An antibody approaching the PRC-barrel domain protein from Halalkalicoccus faced a site crowded with aspartates and glutamates, spread over strands and loops. Such carboxylates are costly to strip of water unless hydrogen bond donors or positive charges take its place.

Target: MAHEFTDEDRDKPVRTADGERIGTVSDVSDGRASVEEEEGLADAIKEKLGWNDSDDGSYELSDAAIDRVDDYGVWIRQI

Starting antibody Fv: VH: EVQLLESGGGLVQPGGSLRLSCAASGFTISKSQSSWVRQAPGKGLEWVSAISSIRGSTYYADSVKGRFTISRDNSKNTLYLQMNSLRAEDTAVYYCAKRKKKVIYWGQGTLVTVSS VL: DIQMTQSPSSLSASVGDRVTITCRASQSIYDKLNWYQQKPGKAPKLLIYAASTLFSGVPSRFSGSGSGTDFTLTISSLQPEDFATYYCQQTRRFSVWTFGQGTKVEIK

Here is the predicted structure of the unmutated complex.
């Protein structure tokens, strides 16, 4: 079931299952979120995430990618 | 080559309205965040408004909330700022700015003068 | 909101001087800071992004340093064309920006 993003989730770190920070929740509307890619994120990781068509490093955070959201961050599924 | 060209500035009375346009070339307007920044005569730079790339969420400085509306028309590759209920303190050069990666590109600005 | 405090508000220096301008953020912005040069009647021109990365075409006498809350722009040998006002800008908040108040550099 999809997480309903709210303004409380803005600025949360976005992490892989093993704890690597890949970005930050940068924009939230209509229960959906986008993420700003982390500085220096490896190209191989971006390729696995499908992060390749953005002029500002901002990407949609799809429901299928999300494992869970808690007080400490947004955690994505294995990539 | 990236270019941003503002238009629509002019002289308007307090309480009046203007719509600013920013035509973009070398950018696809929807692929990056777009912003308006203003500078009153002799003063510093003041961020006014932004529209996010993906979700199109809009953000406003407290000084303009409820009076200004940022929007874009992707088919014309153009950013807009609708300014209503204008006040003397809104007098400024208005710049559009666009983020591409970590770099921010600026237009040359359009002057808005709010005076009786 | 993230406030940016810039100092000094103005300075006068001679050609060839080393000039240092500081910018302080009210909370950590990591390296998310840009520096701009603005000459009268012109739009701001990007000098430095990500605190220390020199933008293409900017002379190497310009450099930036710092992270967290304290940042510095340095002009190693001031030239006549460096008369301008300089601004810092936080970019940690992706959609909401704040600028320092500016530093006017006058050539003696």
């Amino acid at each position: 079931m999809a997480h309903e993003f709210t303004d409380e989730d803005r600025d949360k770190p976005v992490r892989t299952a093993d704890g690597e920070r890949i970005g930050t929740v940068s924009d939230v509307s209509d229960g959906r979120a986008s993420v700003e890619e982390e500085e220096g994120l490896a190209d191989a990781i971006k390729e696995k995430l499908g992060w390749n068509d953005s002029d500002d490093g901002s990407y949609e955070l799809s429901d299928a990618a999300i494992d869970r959201v808690d007080d400490y961050g947004v955690w994505i599924r294995q990539i | 080559e990236v270019q941003l060209l503002e238009s629509g500035g002019g002289l308007v009375q307090p309480g009046g309205s203007l719509r600013l346009s920013c035509a973009a070339s070398g950018f696809t307007i929807s692929k990056s965040q777009s912003s308006w920044v203003r500078q009153a005569p002799g003063k510093g730079l003041e961020w006014v408004s932004a529209i996010s790339s993906i979700r199109g969420s809009t953000y406003y400085a407290d000084s303009v909330k409820g009076r200004f509306t940022i929007s874009r028309d992707n088919s014309k590759n153009t950013l807009y700022l609708q300014m209503n209920s204008l006040r003397a303190e809104d007098t400024a050069v208005y710049y559009c700015a666009k983020r591409k990666k970590k770099v921010i590109y600026w237009g040359q600005g359009t002057l808005v003068t709010v005076s009786s | 909101d993230i406030q940016m405090t810039q100092s000094p508000s103005s300075l006068s220096a001679s050609v060839g001087d080393r000039v240092t301008i500081t910018c302080r953020a009210s909370q950590s912005i990591y390296d998310k800071l840009n520096w701009y040069q603005q000459k009268p009647g012109k739009a701001p021109k990007l000098l430095i992004y990500a605190a220390s990365t020199l933008f293409s075409g900017v002379p190497s006498r310009f450099s930036g340093s710092g992270s967290g809350t304290d940042f510095t722009l340095t002009i190693s040998s001031l030239q006549p064309e460096d008369f301008a006002t300089y601004y810092c800008q936080q970019t940690r908040r992706f959609s909401v920006w704040t600028f320092g108040q500016g530093t006017k550099v006058e050539i003696k």

All structures and binding effects here came from computation, not experiment. Numbering runs sequentially along each chain; H: and L: mark heavy and light chain residues, and target residues have no prefix. Each variant was built from and compared with the reference, the best design so far.

## Variant 1

With H:Ser32 to Thr, H:Arg55 to Lys and L:Ser95 to His, the variant was predicted to bind much tighter, and became the reference. In a shifted pose, L:His95 in CDR-L3 hydrogen-bonded to Asp27, where serine had made no steady contact. H:Lys55 in CDR-H2 lay against Glu60, giving up arginine's salt bridge there but also its crowding of the like-charged Arg32. H:Thr32 kept the contacts with Asp55 and Asp56. No single mutation could be credited.

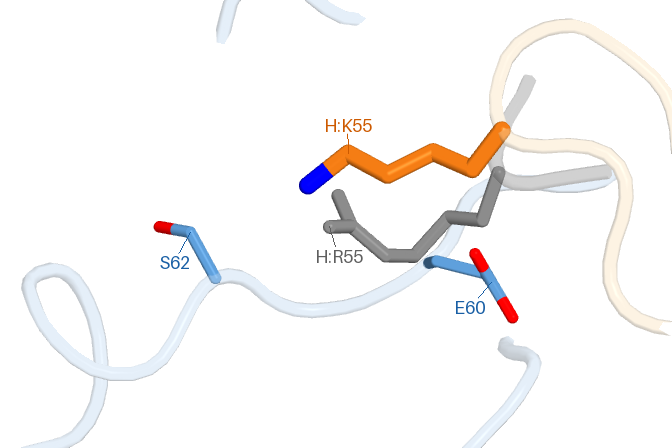
H:Arg55 to Lys near Glu60 and Ser62, with the old binder laid onto the new pose (old side chain gray, new orange, target blue). Only one of the repeated predictions is pictured each time, with dashes for its possible hydrogen bonds; the discussion ignores those that don't recur across predictions.

## Variant 2

The takeaway for H:Gln33 to His, H:Ser57 to Thr and L:Arg93 to Ser was that predicted binding deteriorated sharply. No reliable pose emerged. The original residues had supplied, respectively, a backbone hydrogen bond with Asp56, a hydrogen bond to Glu60 and a salt bridge to Asp11.

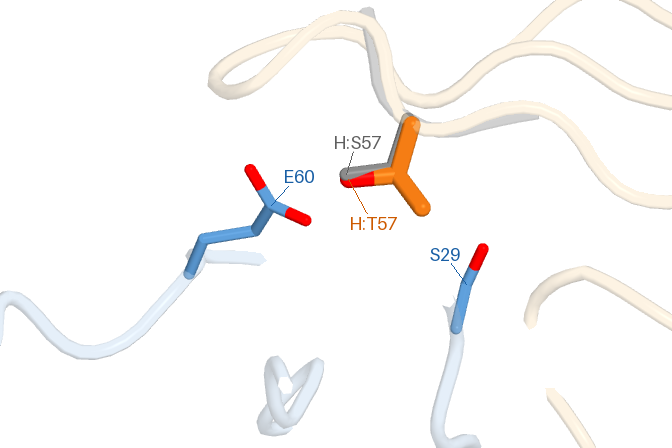
H:Ser57 to Thr near Ser29 and Glu60, laid onto the reference pose.

## Variant 3

With H:Thr32 to Ala, H:Arg99 to Gly and L:Phe94 to Trp, binding was expected to be far poorer. The complex could not be modelled confidently. Glycine could not replace the salt bridge from H:Arg99 to Glu36, and tryptophan may have been too large where L:Phe94 nestled against Glu36, Asp56, Gly57 and Ser58.

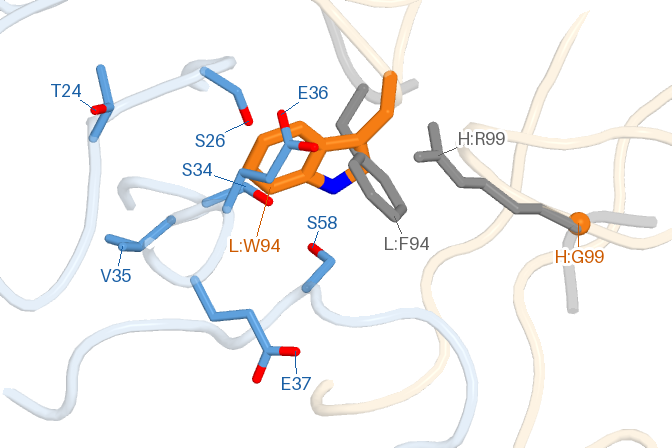
L:Phe94 to Trp and H:Arg99 to Gly near Ser26, Glu36 and Ser58, laid onto the reference pose.

## Variant 4

Introduced together, H:Arg99 to His, L:Arg92 to Ser and L:Val96 to Ala severely impaired predicted binding. The placement became uncertain. L:Val96 had only grazed Asp27, so losing the arginines, paired with Glu36 and Asp11 respectively, seemed the likelier cause.

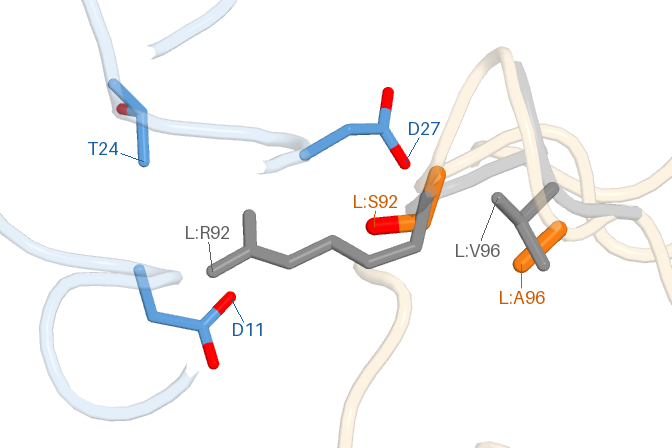
L:Arg92 to Ser and L:Val96 to Ala near Asp11, Thr24 and Asp27, laid onto the reference pose.

## Variant 5

L:Arg93 to Asn seemed to hurt modelled binding badly. No dependable pose remained. The arginine had lain against Arg10, despite their like charges, and formed a salt bridge with Asp11, which a short, neutral amide could not reproduce.

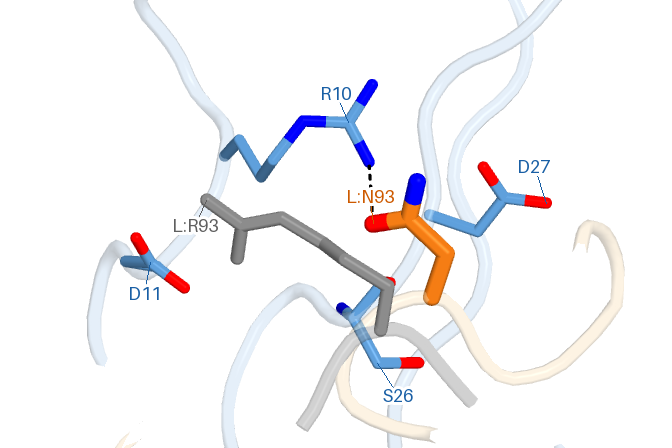
L:Arg93 to Asn near Arg10 and Asp11.

## Variant 6

Carrying H:Ile54 to Ala, H:Tyr59 to Ala and L:His95 to Lys, this variant was predicted to bind much more weakly. L:Lys95 traded histidine's hydrogen bonds for a salt bridge to Asp27. H:Ala59 lost the ring's packing against Asp27 and Ser29, and H:Ala54 touched Glu60 instead of Asp53. CDR-H1 also lost packing against Asp55 and Asp56. New charge pairing apparently could not offset the poorer fit.

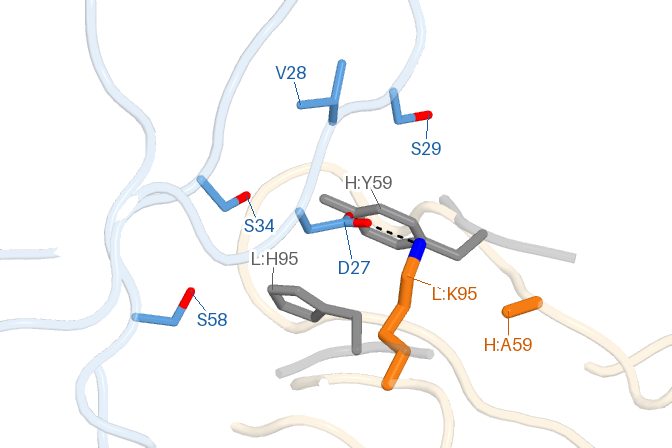
L:His95 to Lys and H:Tyr59 to Ala near Asp27 and Ser29.

## Variant 7

For H:Gln33 to Lys, H:Ser57 to Tyr and H:Tyr59 to Phe, predicted binding fell steeply. H:Lys33 and H:Phe59 preserved their predecessors' contacts. H:Tyr57 exchanged serine's hydrogen bond to Glu60 for one to the Leu61 backbone and rested against Arg32, Ala33 and Glu60. Meanwhile H:Ser53 let go of Asp56 and Ser58, suggesting that added bulk had displaced CDR-H2.

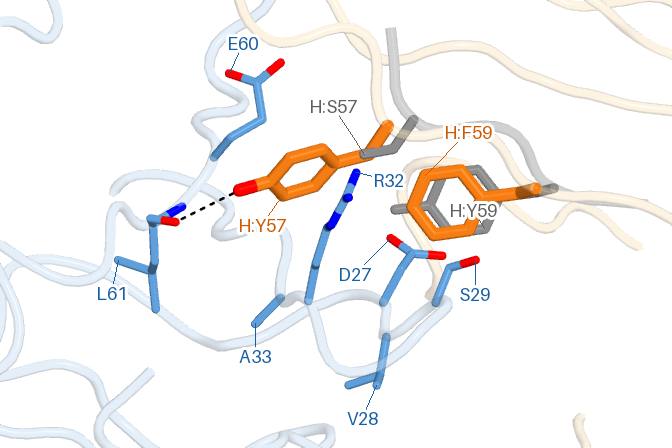
H:Ser57 to Tyr and H:Tyr59 to Phe near Asp27, Ser29, Arg32 and Glu60.

## Variant 8

If H:Arg99 to Tyr was made, binding was computed to be much poorer. The antibody found no convincing placement. This CDR-H3 arginine had paired with Glu36 and leaned on Asp56; an uncharged ring presumably suited those carboxylates less well.

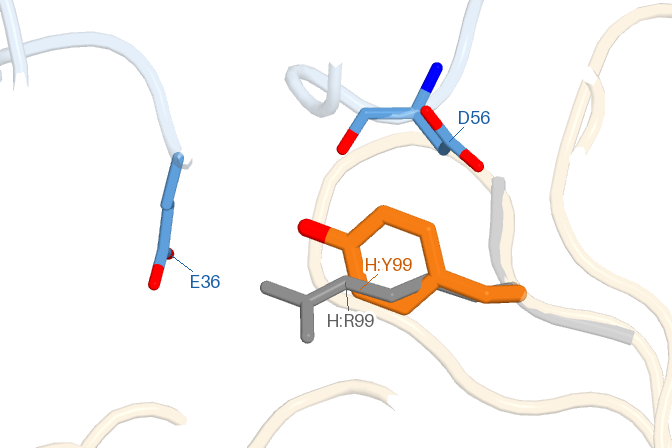
H:Arg99 to Tyr near Glu36 and Asp56, laid onto the reference pose.

## Variant 9

L:Tyr30 to Ser improved predicted binding, and this variant became the reference. Neither residue at this CDR-L1 position touched the target steadily, and some contacts elsewhere disappeared, including that of H:Thr32 with Asp56. The contacts did not explain the gain.

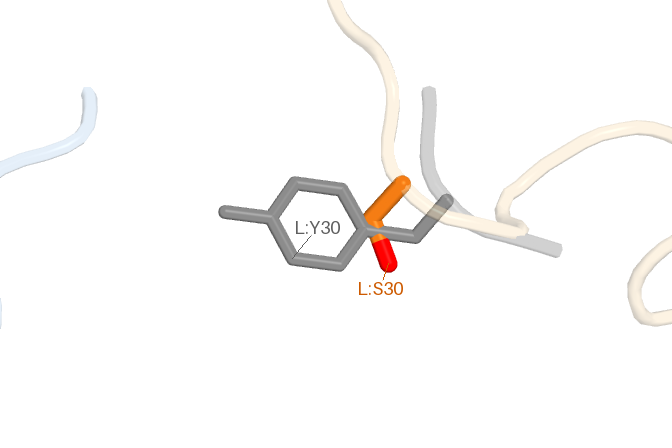
L:Tyr30 to Ser, with no target residue close enough to draw.

## Variant 10

L:Arg93 to Asp appeared very harmful to predicted binding. No trustworthy pose was found. Aspartate might have complemented Arg10, but it put a negative charge where arginine had paired with Asp11, probably turning attraction into repulsion.

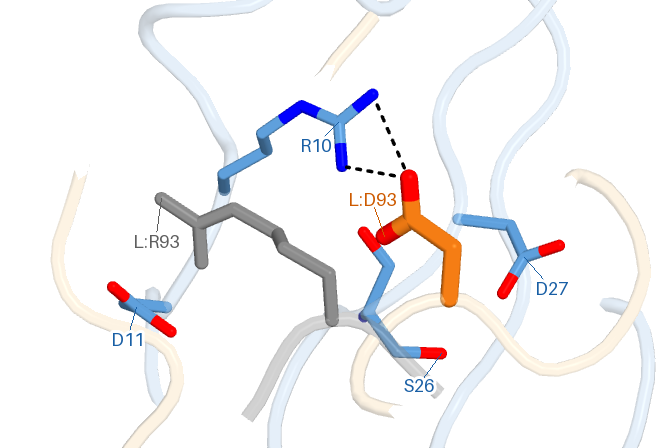
L:Arg93 to Asp near Arg10 and Asp11.

## Variant 11

With L:Phe55 to His, L:Phe94 to Arg and L:His95 to Asn, the variant was expected to bind far more weakly than the reference. Its pose was unresolved. L:Phe55 in CDR-L2 had made no lasting contact, whereas the other mutations removed neighboring rings whose residues had both hydrogen-bonded to Asp27.

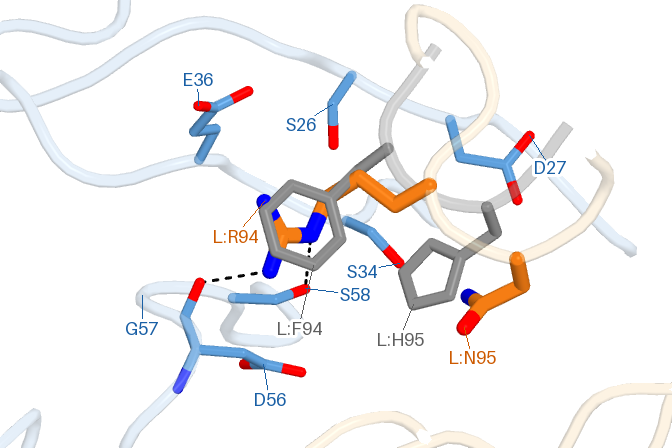
L:Phe94 to Arg and L:His95 to Asn near Asp27, Glu36 and Asp56.

## Variant 12

The verdict on H:Lys31 to Glu, H:Gln33 to Tyr and L:His95 to Gln was a large decline in predicted binding. No credible complex emerged. H:Lys31 had bonded backbone to backbone with Asp55, so glutamate risked repulsion there. The other mutations altered residues bonded to Asp56 and Asp27, leaving the cause unassigned.

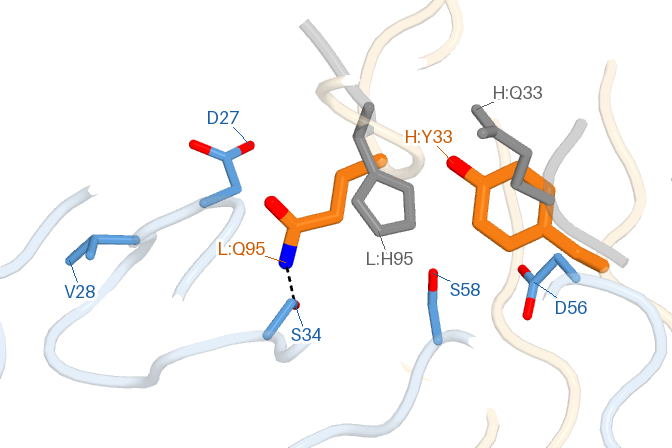
L:His95 to Gln and H:Gln33 to Tyr near Asp27 and Asp56.

## Variant 13

Given H:Lys31 to Asn, L:Arg92 to Thr and L:Phe94 to Asn, modelled binding was far poorer. The pose was again uncertain. Small neutral residues had replaced a positive charge beside Asp55, a salt bridge partner of Asp11 and the ring against Glu36 and Ser58.

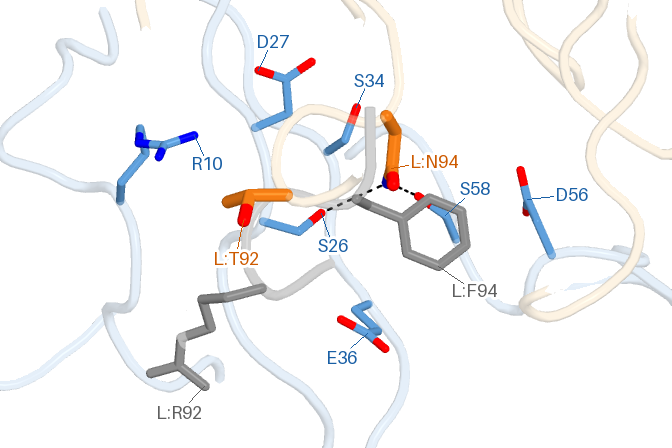
L:Phe94 to Asn and L:Arg92 to Thr near Arg10, Asp27 and Glu36.

## Variant 14

Introduced alone, L:Phe94 to Arg greatly impaired predicted binding. No firm pose survived, although Glu36 and Asp56 offered opposite charges nearby. Together with the tryptophan and asparagine variants, this suggested that phenylalanine's size and flat shape mattered more than charge.

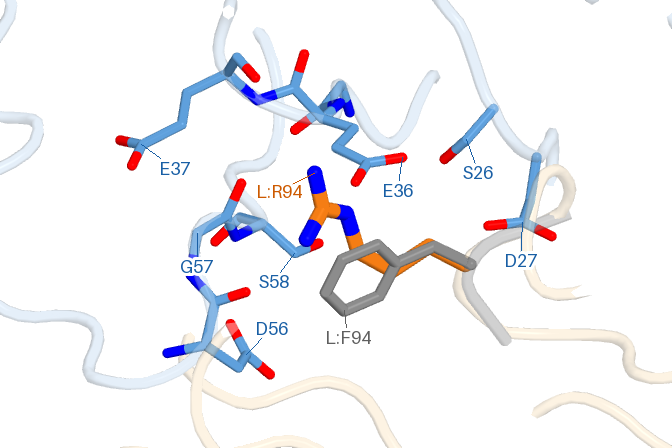
L:Phe94 to Arg near Asp27, Glu36 and Asp56, laid onto the reference pose.

## Variant 15

H:Ser57 to His, L:Arg93 to Lys and L:Phe94 to Arg together seemed to hurt computed binding severely. No reliable placement was obtained. H:Ser57 had only brushed Glu60, and lysine retained the charge facing Asp11. Since L:Phe94 to Arg was damaging by itself, the other mutations could not be judged.

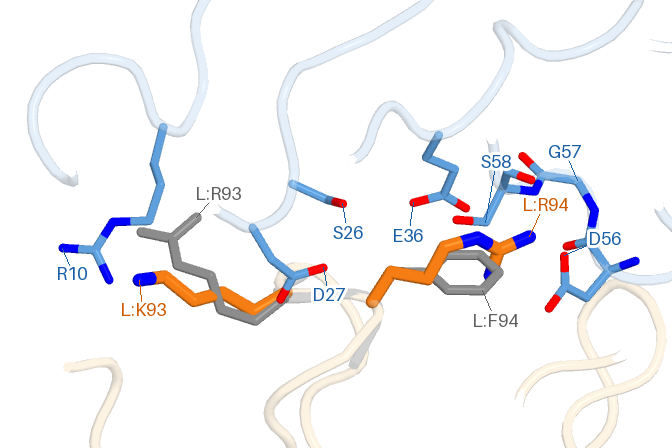
L:Phe94 to Arg and L:Arg93 to Lys near Arg10, Asp27 and Glu36, laid onto the reference pose.

## Variant 16

The L:His95 to Asn variant was predicted to bind much more weakly than the reference. Yet asparagine kept the same kinds of hydrogen bonds and packing with Asp27, so the contacts offered no explanation. The imidazole ring may simply have fitted better.

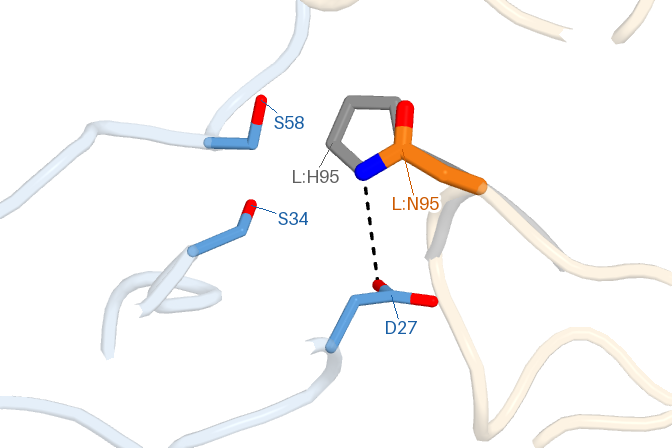
L:His95 to Asn near Asp27, Ser34 and Ser58.

## Variant 17

For H:Lys100 to Arg and H:Lys102 to Asn, the takeaway was improved predicted binding, and the variant became the reference. H:Arg100 grazed Asp56 as well as Asp55, while H:Asn102 gave up lysine's salt bridge to Glu39 and just brushed Glu36. Between them, H:Lys101 gained a salt bridge to Glu37 but lost its backbone bond with Asp55. The benefit may have come from CDR-H3 resettling.

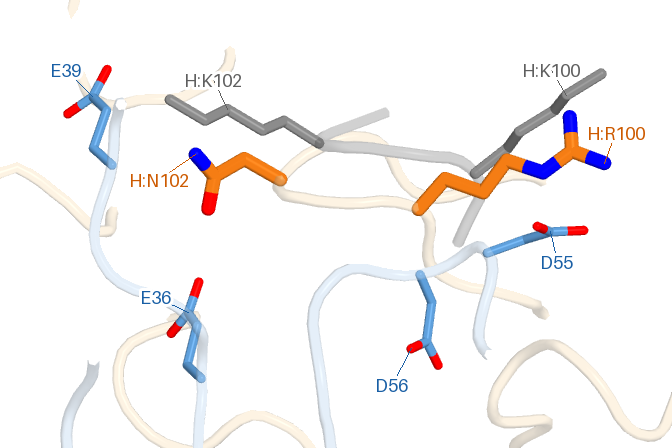
H:Lys100 to Arg and H:Lys102 to Asn near Glu36, Glu39, Asp55 and Asp56.

## The overall best design

Variant 17, carrying the mutations of variants 1 and 9 along with its own, had a confidently modelled interface and far better predicted binding than the starting antibody.

Final sequence: VH: EVQLLESGGGLVQPGGSLRLSCAASGFTISKTQSSWVRQAPGKGLEWVSAISSIKGSTYYADSVKGRFTISRDNSKNTLYLQMNSLRAEDTAVYYCAKRRKNVIYWGQGTLVTVSS VL: DIQMTQSPSSLSASVGDRVTITCRASQSISDKLNWYQQKPGKAPKLLIYAASTLFSGVPSRFSGSGSGTDFTLTISSLQPEDFATYYCQQTRRFHVWTFGQGTKVEIK

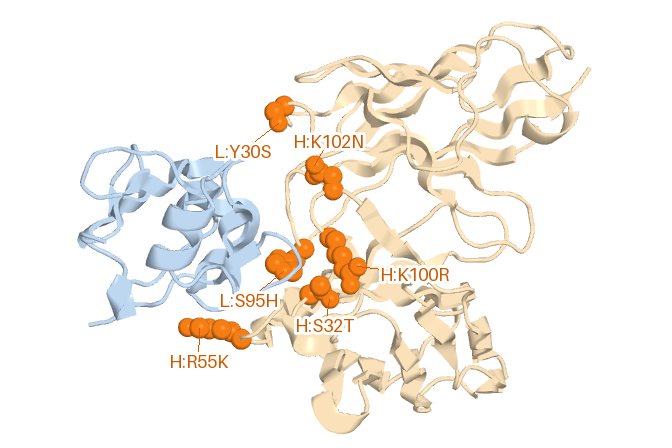
The final complex, target pale blue and binder pale orange, with side chains differing from the start as orange spheres.

The predictions favored well-placed positive charges: L:Arg93 at Asp11 and H:Arg99 at Glu36, joined respectively by L:Arg92 and L:Lys32, with H:Lys101 reaching Glu37. They also favored particular rings in CDR-L3, phenylalanine at L:94 against Glu36 and the Asp56 to Ser58 stretch, and histidine at L:95 bonded to Asp27. H:Lys31, H:Thr32 and H:Gln33 held the Asp55 and Asp56 loop, while a small H:Ser57 met Glu60 and H:Tyr59 covered Asp27 and Ser29, although these positions were never varied alone.

The changes to avoid, by these predictions, were neutral or acidic residues at L:93, loss of arginine at H:99, and replacement of either CDR-L3 ring. Even on this acidic surface, extra positive charge appeared to be no substitute for fit.